The target is the YcgL domain-containing protein of Marinobacter guineae.

Target sequence: MTHHFAVCTNNEGFEASLEPRKLYQVVEDEAAASHGMMRIIDESGEDYLYPAQLFTRLELPETLEKQLSDVA

Starting nanobody binder, numbered sequentially along the chain: QVQLVESGGGLVQAGGSLRLSCAASGFTESPFVMAWYRQAPGKEREWVAAIRSDDGKTRYADSVKGRFTISRDNAKNTVYLQMNSLKPEDTAVYYCNVEAFSESGPPVMYWGQGTQVTVSA

The two are predicted to dock like this:
Amino acid sequence: MTHHFAVCTNNEGFEASLEPRKLYQVVEDEAAASHGMMRIIDESGEDYLYPAQLFTRLELPETLEKQLSDVA
Amino acid sequence: QVQLVESGGGLVQAGGSLRLSCAASGFTESPFVMAWYRQAPGKEREWVAAIRSDDGKTRYADSVKGRFTISRDNAKNTVYLQMNSLKPEDTAVYYCNVEAFSESGPPVMYWGQGTQVTVSA
Repeated sequence: MTHHFAVCTNNEGFEASLEPRKLYQVVEDEAAASHGMMRIIDESGEDYLYPAQLFTRLELPETLEKQLSDVA
Repeated sequence: QVQLVESGGGLVQAGGSLRLSCAASGFTESPFVMAWYRQAPGKEREWVAAIRSDDGKTRYADSVKGRFTISRDNAKNTVYLQMNSLKPEDTAVYYCNVEAFSESGPPVMYWGQGTQVTVSA
């Protein structure tokens, strides 16, 4: 199981940069995770740090996860 | 230090137009998102529009789509909000916001002091 994607379940405080109920690709970052943050490829196509509580990680089949990563 | 100064607010009749400006200074980080928020008396602040510094992509709240246009002058580091077809429910204090991205932490938020927009029936 991989968790390379997350859905934004709450964009309060970040309405300008995050869309609610939208799927975002996660870039694994152990340092960020240890501080309660998640590294997300946001609307710009660049990766940035956001509070992890804004997202819910998804368990996706490997085939689907690859397809979503290639389309991005 | 970072400063955001809004201007262009005022009183206008319904159906009229106003153009807000936000002059940003004192930050050097790129990329960032510039945005407008508004807060009416007794209500929570709500997001209105945003423009990204890197690709210029714009986003709008559903309540203002088709009536408001956000734009940016890169040379002057100024963002604008053109507000057309104004309605009494657009009455609020409008705030400029910059969301500056950081490599090591969450985005840093900067806020202006706000400019009053009043739309009379």

All structures and effects on binding described here come from prediction, not from measurement.

Step 1 makes the binder changes Asp54Leu, Arg59Lys and Ser104Arg, and ranks lower than the starting design, which remains the template for further changes. Arg59 hydrogen-bonds to the backbone of target Glu15 and Ala16 and forms a salt bridge with target Glu19. Lysine may be unable to reproduce this network, but the variant has no reliable binding pose to show which change is responsible.

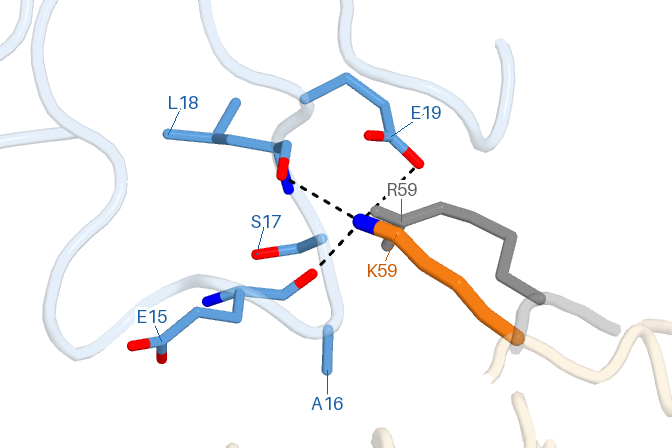
Arg59Lys beside target Glu15, Ala16 and Glu19, with the old side chain gray, the new one orange and target residues blue. Only one of the repeated predictions is pictured each time, with dashes for its possible hydrogen bonds; some don't hold up in repeat predictions, and the text doesn't count them.

In step 2, Arg52Lys with Met109Gln is disfavored by the calculation. In the template, Arg52 pairs with target Asp42, and Met109 rests against target Phe14. Glutamine may suit that aromatic surface less well, although the variant cannot be placed with confidence.

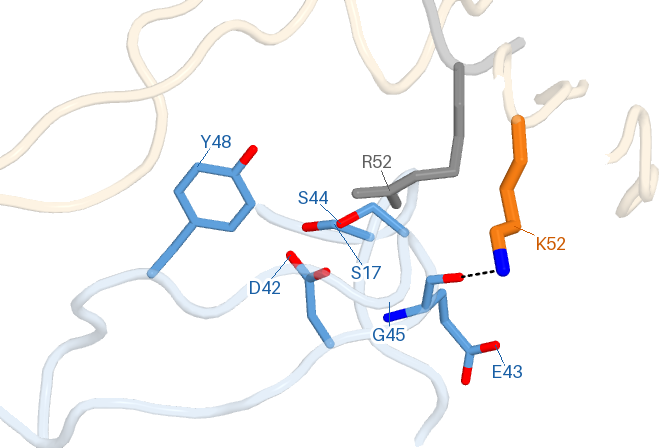
Arg52Lys near target Asp42, Glu43 and Ser44.

Step 3 introduces Asp54Pro and Pro107Ile, and the predicted effect is negative. Binder Asp54 only grazes the target, whereas Pro107 lies against target Phe14 and Tyr50. Adding one proline and removing another could reshape both loops, but the new contacts are too uncertain to interpret.

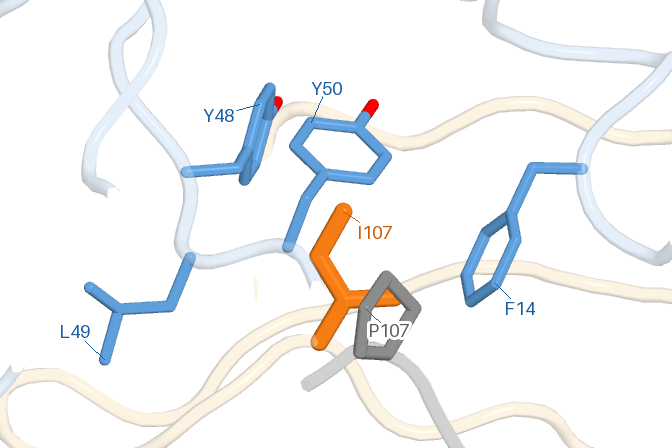
Pro107Ile near target Phe14 and Tyr50.

Step 4 pairs Arg52Lys with Asp55Thr and ranks higher, becoming the template. Lys52 keeps the salt bridge to target Asp42 and adds one to Glu43, while binder Asp54 gains a hydrogen bond to target Ser44. Position 55 makes no stable contact before or after, but removing its negative charge may help near this acidic loop. Given step 2, the outcome with Lys52 depends on the accompanying change.

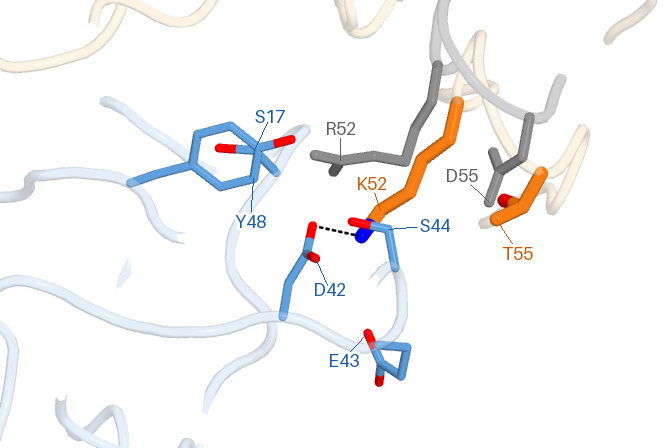
Arg52Lys and Asp55Thr with target Asp42, Glu43 and Ser44.

Asp54Lys, Thr55Val and Met109Asn, combined in step 5, are favored and all enter the template. Lys54 replaces the hydrogen bond to target Ser44 with packing and forms a salt bridge with target Glu46. Val55 now also meets Ser44. In CDR3, Asn109 trades contact with target Phe14 for a hydrogen bond to the backbone of target Gly13. A more positive CDR2 plausibly complements the acidic surface, though no change is tested alone.

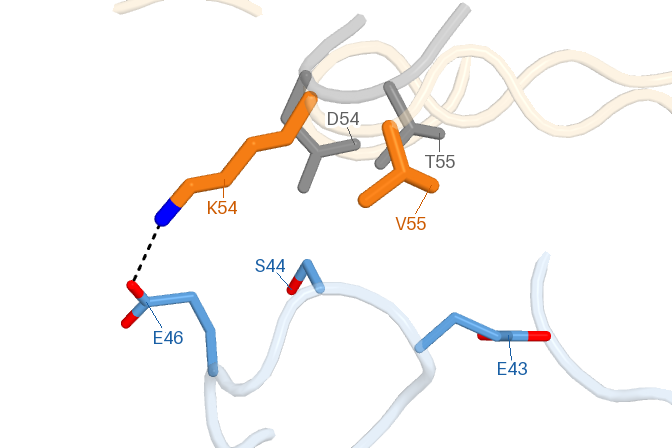
Asp54Lys and Thr55Val with target Glu43, Ser44 and Glu46.

Step 6, Phe32Tyr with Lys52Ile, ranks far lower. Ile52 touches target Glu43 and Ser44 but lacks the lysine's salt bridges and its hydrogen bond to the backbone of target Ser17. In CDR1, Tyr32 loses the phenylalanine's packing against target Ser17, Asp42 and Tyr48. Either loss could account for the drop.

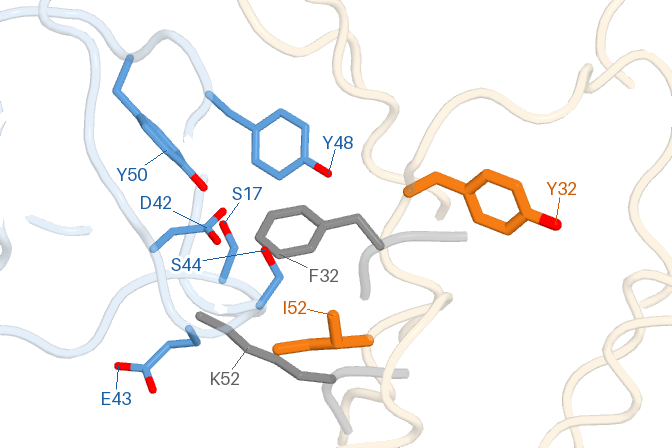
Lys52Ile and Phe32Tyr with target Ser17, Asp42, Glu43 and Tyr48.

For Arg59Thr, Pro106Tyr and Asn109Leu in step 7, the predicted effect is strongly negative. No dependable pose emerges. Threonine is probably too short for the backbone hydrogen bonds of Arg59, and tyrosine may not fit where Pro106 nestles among target Phe14, Met37, Tyr50 and Pro51.

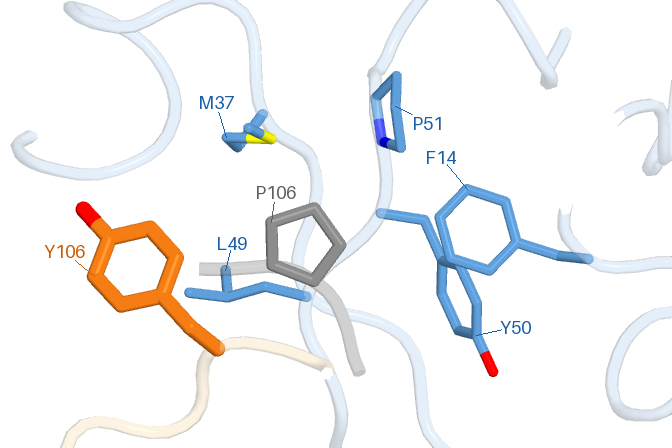
Pro106Tyr laid onto the template's pose, with target Phe14, Met37, Tyr50 and Pro51.

Step 8 makes Asn97Ser and Ser104Arg, which the calculation strongly disfavors. Position 97 loses only a faint contact with target Ala16, and position 104 stays at the fringe of target Leu49, so local contacts do not explain the result. The effect may be indirect, since binder Phe32 loses its packing while neighboring Pro31 comes against target Tyr48.

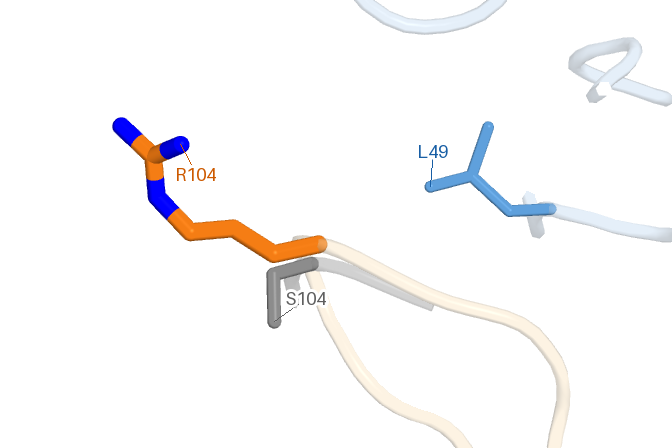
Ser104Arg beside target Leu49.

With Asn97Val, Glu103Tyr and Gly105Leu, step 9 ranks lower. Tyr103 gains packing and a backbone hydrogen bond with target Arg39, while Val97 and Leu105 make little or no contact. Losses elsewhere may outweigh that gain: binder Phe32 leaves target Asp42, binder Pro106 leaves target Tyr50, and binder Glu99 loses its hydrogen bond to the backbone of target Ser17.

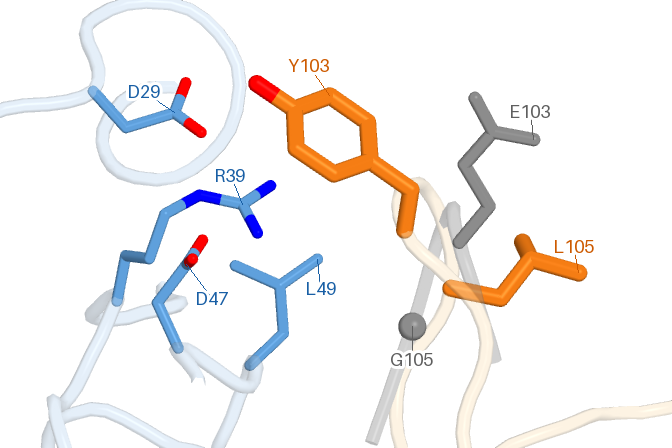
Glu103Tyr and Gly105Leu with target Arg39 and Leu49.

Step 10 tests Phe101Tyr and Asn109Leu; the predicted effect is about neutral, and the template stays. Either aromatic ring at 101 lies against target Tyr48. Leu109 gives up the hydrogen bond to target Gly13 but restores packing on target Phe14, which may be an even trade. The peripheral losses of step 9 recur, so they are unlikely to explain that result alone.

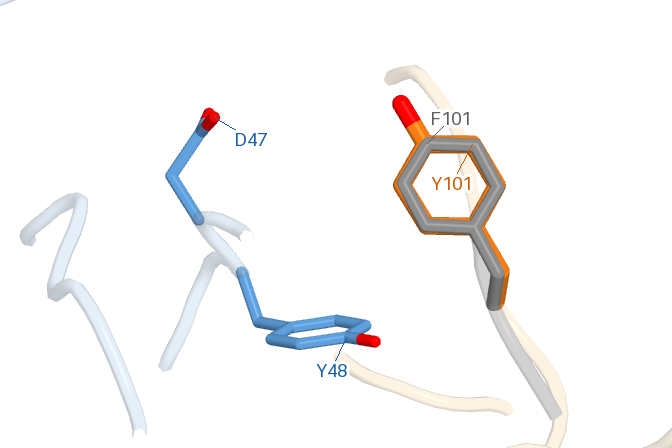
Phe101Tyr beside target Asp47 and Tyr48.

In step 11, Phe32Ile and Pro106Ala are strongly disfavored. Ile32 holds no stable contact, and Ala106 merely brushes target Leu49 instead of covering the hydrophobic patch around target Phe14 and Met37. Binder Pro107 also loses target Tyr50, suggesting that the proline ring at 106 helps position this part of CDR3.

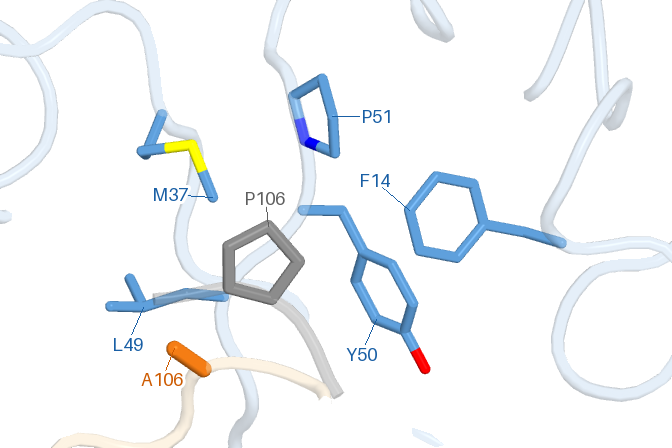
Pro106Ala with target Phe14, Met37, Leu49 and Tyr50.

Step 12 combines Phe32Arg and Gly105Leu, with a negative predicted effect. Arg32 forms a salt bridge with target Glu46 and a hydrogen bond to target Tyr48, but leaves target Ser17 and Asp42. Leu105 adds no real contact, and adjacent Pro106 withdraws from target Phe14, Tyr50 and Pro51. Glycine may permit a loop shape that leucine resists.

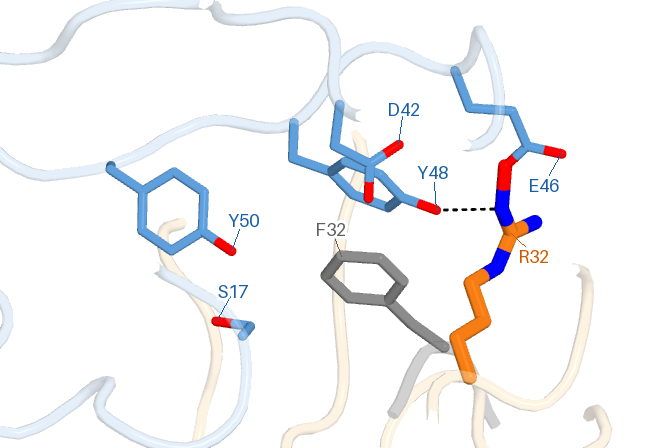
Phe32Arg with target Asp42, Glu46 and Tyr48.

Phe32Ile returns in step 13 alongside Val33Ala; the design ranks higher and becomes the template. Ile32 retains only target Tyr48, while Ala33 still contacts target Ala16 and Ser17. Binder Ala35 now reaches target Ala16, and binder Arg59 and Glu99 gain hydrogen bonds to the target backbone at Leu18 and Ala16, respectively, although binder Trp47 and Pro106 shed some packing. The smaller side chains may let this target loop settle closer.

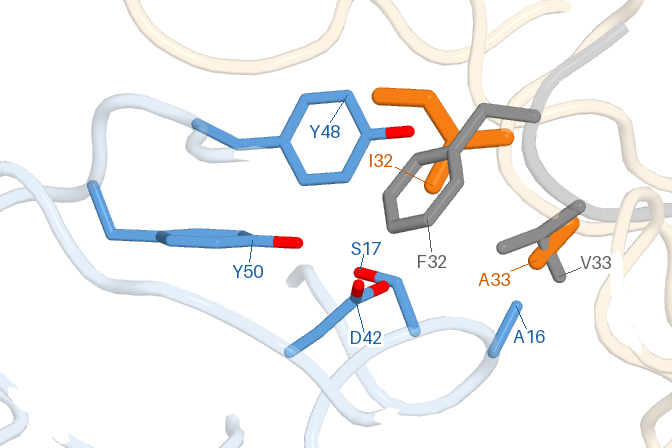
Phe32Ile and Val33Ala with target Ala16, Ser17 and Tyr48.

Step 14 applies Lys52Leu and Pro106Ile and ranks far lower. Like isoleucine earlier, Leu52 touches target Glu43 and Ser44 but cannot form salt bridges. Ile106 keeps target Met37 but not Phe14, and binder Ala33 and Ala35 lose their packing. New salt bridges from binder Lys57 and Arg59 apparently do not compensate.

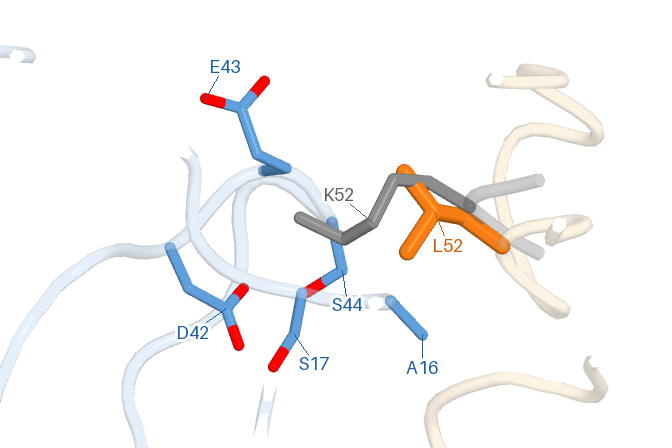
Lys52Leu with target Ser17, Asp42, Glu43 and Ser44.

Phe101Ala and Pro107Val in step 15 leave the ranking essentially unchanged and are not carried forward. Ala101 still meets target Tyr48. Val107 keeps target Phe14 and Tyr50, adds Tyr48, and forms a backbone-to-backbone hydrogen bond with Leu49 on the same target strand. These gains may offset the missing ring at 101 and losses elsewhere, including the contact of binder Pro106 with target Phe14.

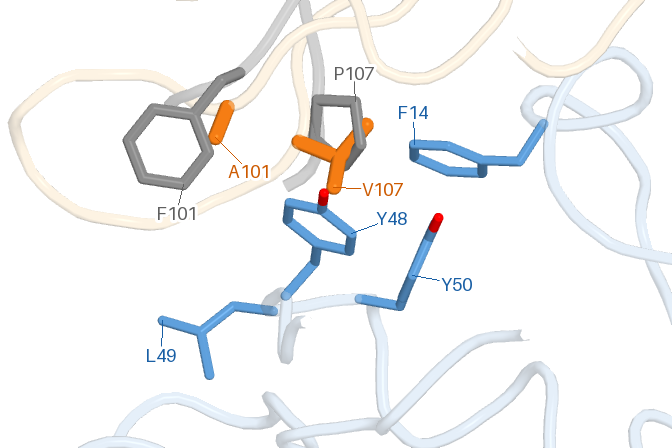
Pro107Val and Phe101Ala with target Phe14, Tyr48, Leu49 and Tyr50.

Step 16 joins Pro106Leu to Pro107Val, and the predicted effect is strongly negative. Val107 again covers target Phe14, Tyr48 and Tyr50, but without the backbone hydrogen bond. Leu106 only skims target Met37 and Leu49, whereas proline sits against Phe14 and Met37. Because Val107 is tolerated in step 15, the change at 106 is the likelier cause.

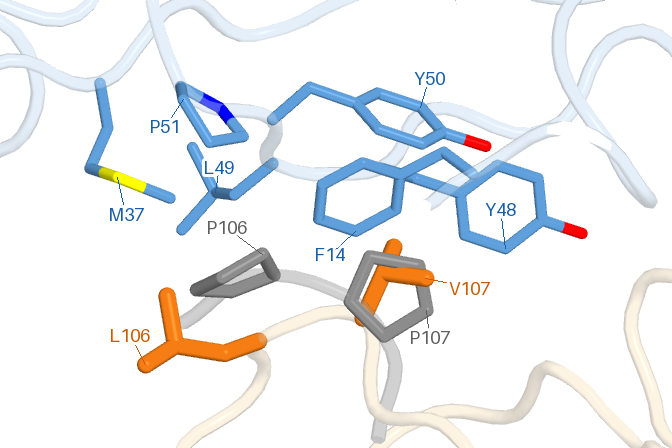
Pro107Val and Pro106Leu with target Phe14, Met37, Tyr48 and Tyr50.

The best design is that of step 13, carrying Phe32Ile, Val33Ala, Arg52Lys, Asp54Lys, Asp55Val and Met109Asn relative to the start. It ranks far higher than the starting design, and its interface is predicted with moderate confidence.

Final sequence: QVQLVESGGGLVQAGGSLRLSCAASGFTESPIAMAWYRQAPGKEREWVAAIKSKVGKTRYADSVKGRFTISRDNAKNTVYLQMNSLKPEDTAVYYCNVEAFSESGPPVNYWGQGTQVTVSA

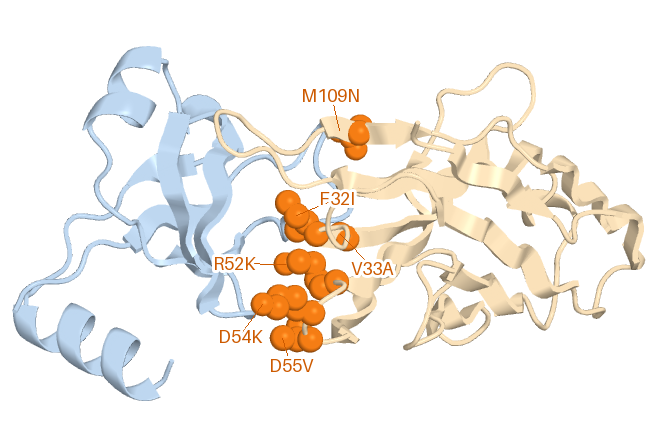
The final complex, with the target pale blue, the binder pale orange and side chains that differ from the start as orange spheres.

The predictions favor a binder that engages three target surfaces, although each preference is inferred from combined changes. The acidic stretch of target Asp42, Glu43 and Glu46 is best matched by a positive CDR2, with lysines at 52 and 54 and an uncharged residue at 55. The target loop from Gly13 to Glu19 suits small side chains at binder 33, 35 and 50, surrounded by hydrogen bonds from Tyr37, Arg59 and Glu99. Binder position 109 can offer either asparagine for hydrogen bonding or leucine for packing. The hydrophobic surface of target Phe14, Met37, Tyr48 and Tyr50 is best met by proline at binder 106, proline or valine at 107, and a nonpolar residue at 32, where isoleucine is favored together with Ala33. Position 101 appears more permissive.

The calculations argue most strongly against replacing binder Pro106 or placing an aliphatic residue at 52, since every such design ranks far lower. Designs that replace Arg59 or Asn97, or introduce Arg104 or Leu105, are also disfavored, and an added salt bridge or hydrogen bond does not by itself ensure better predicted binding.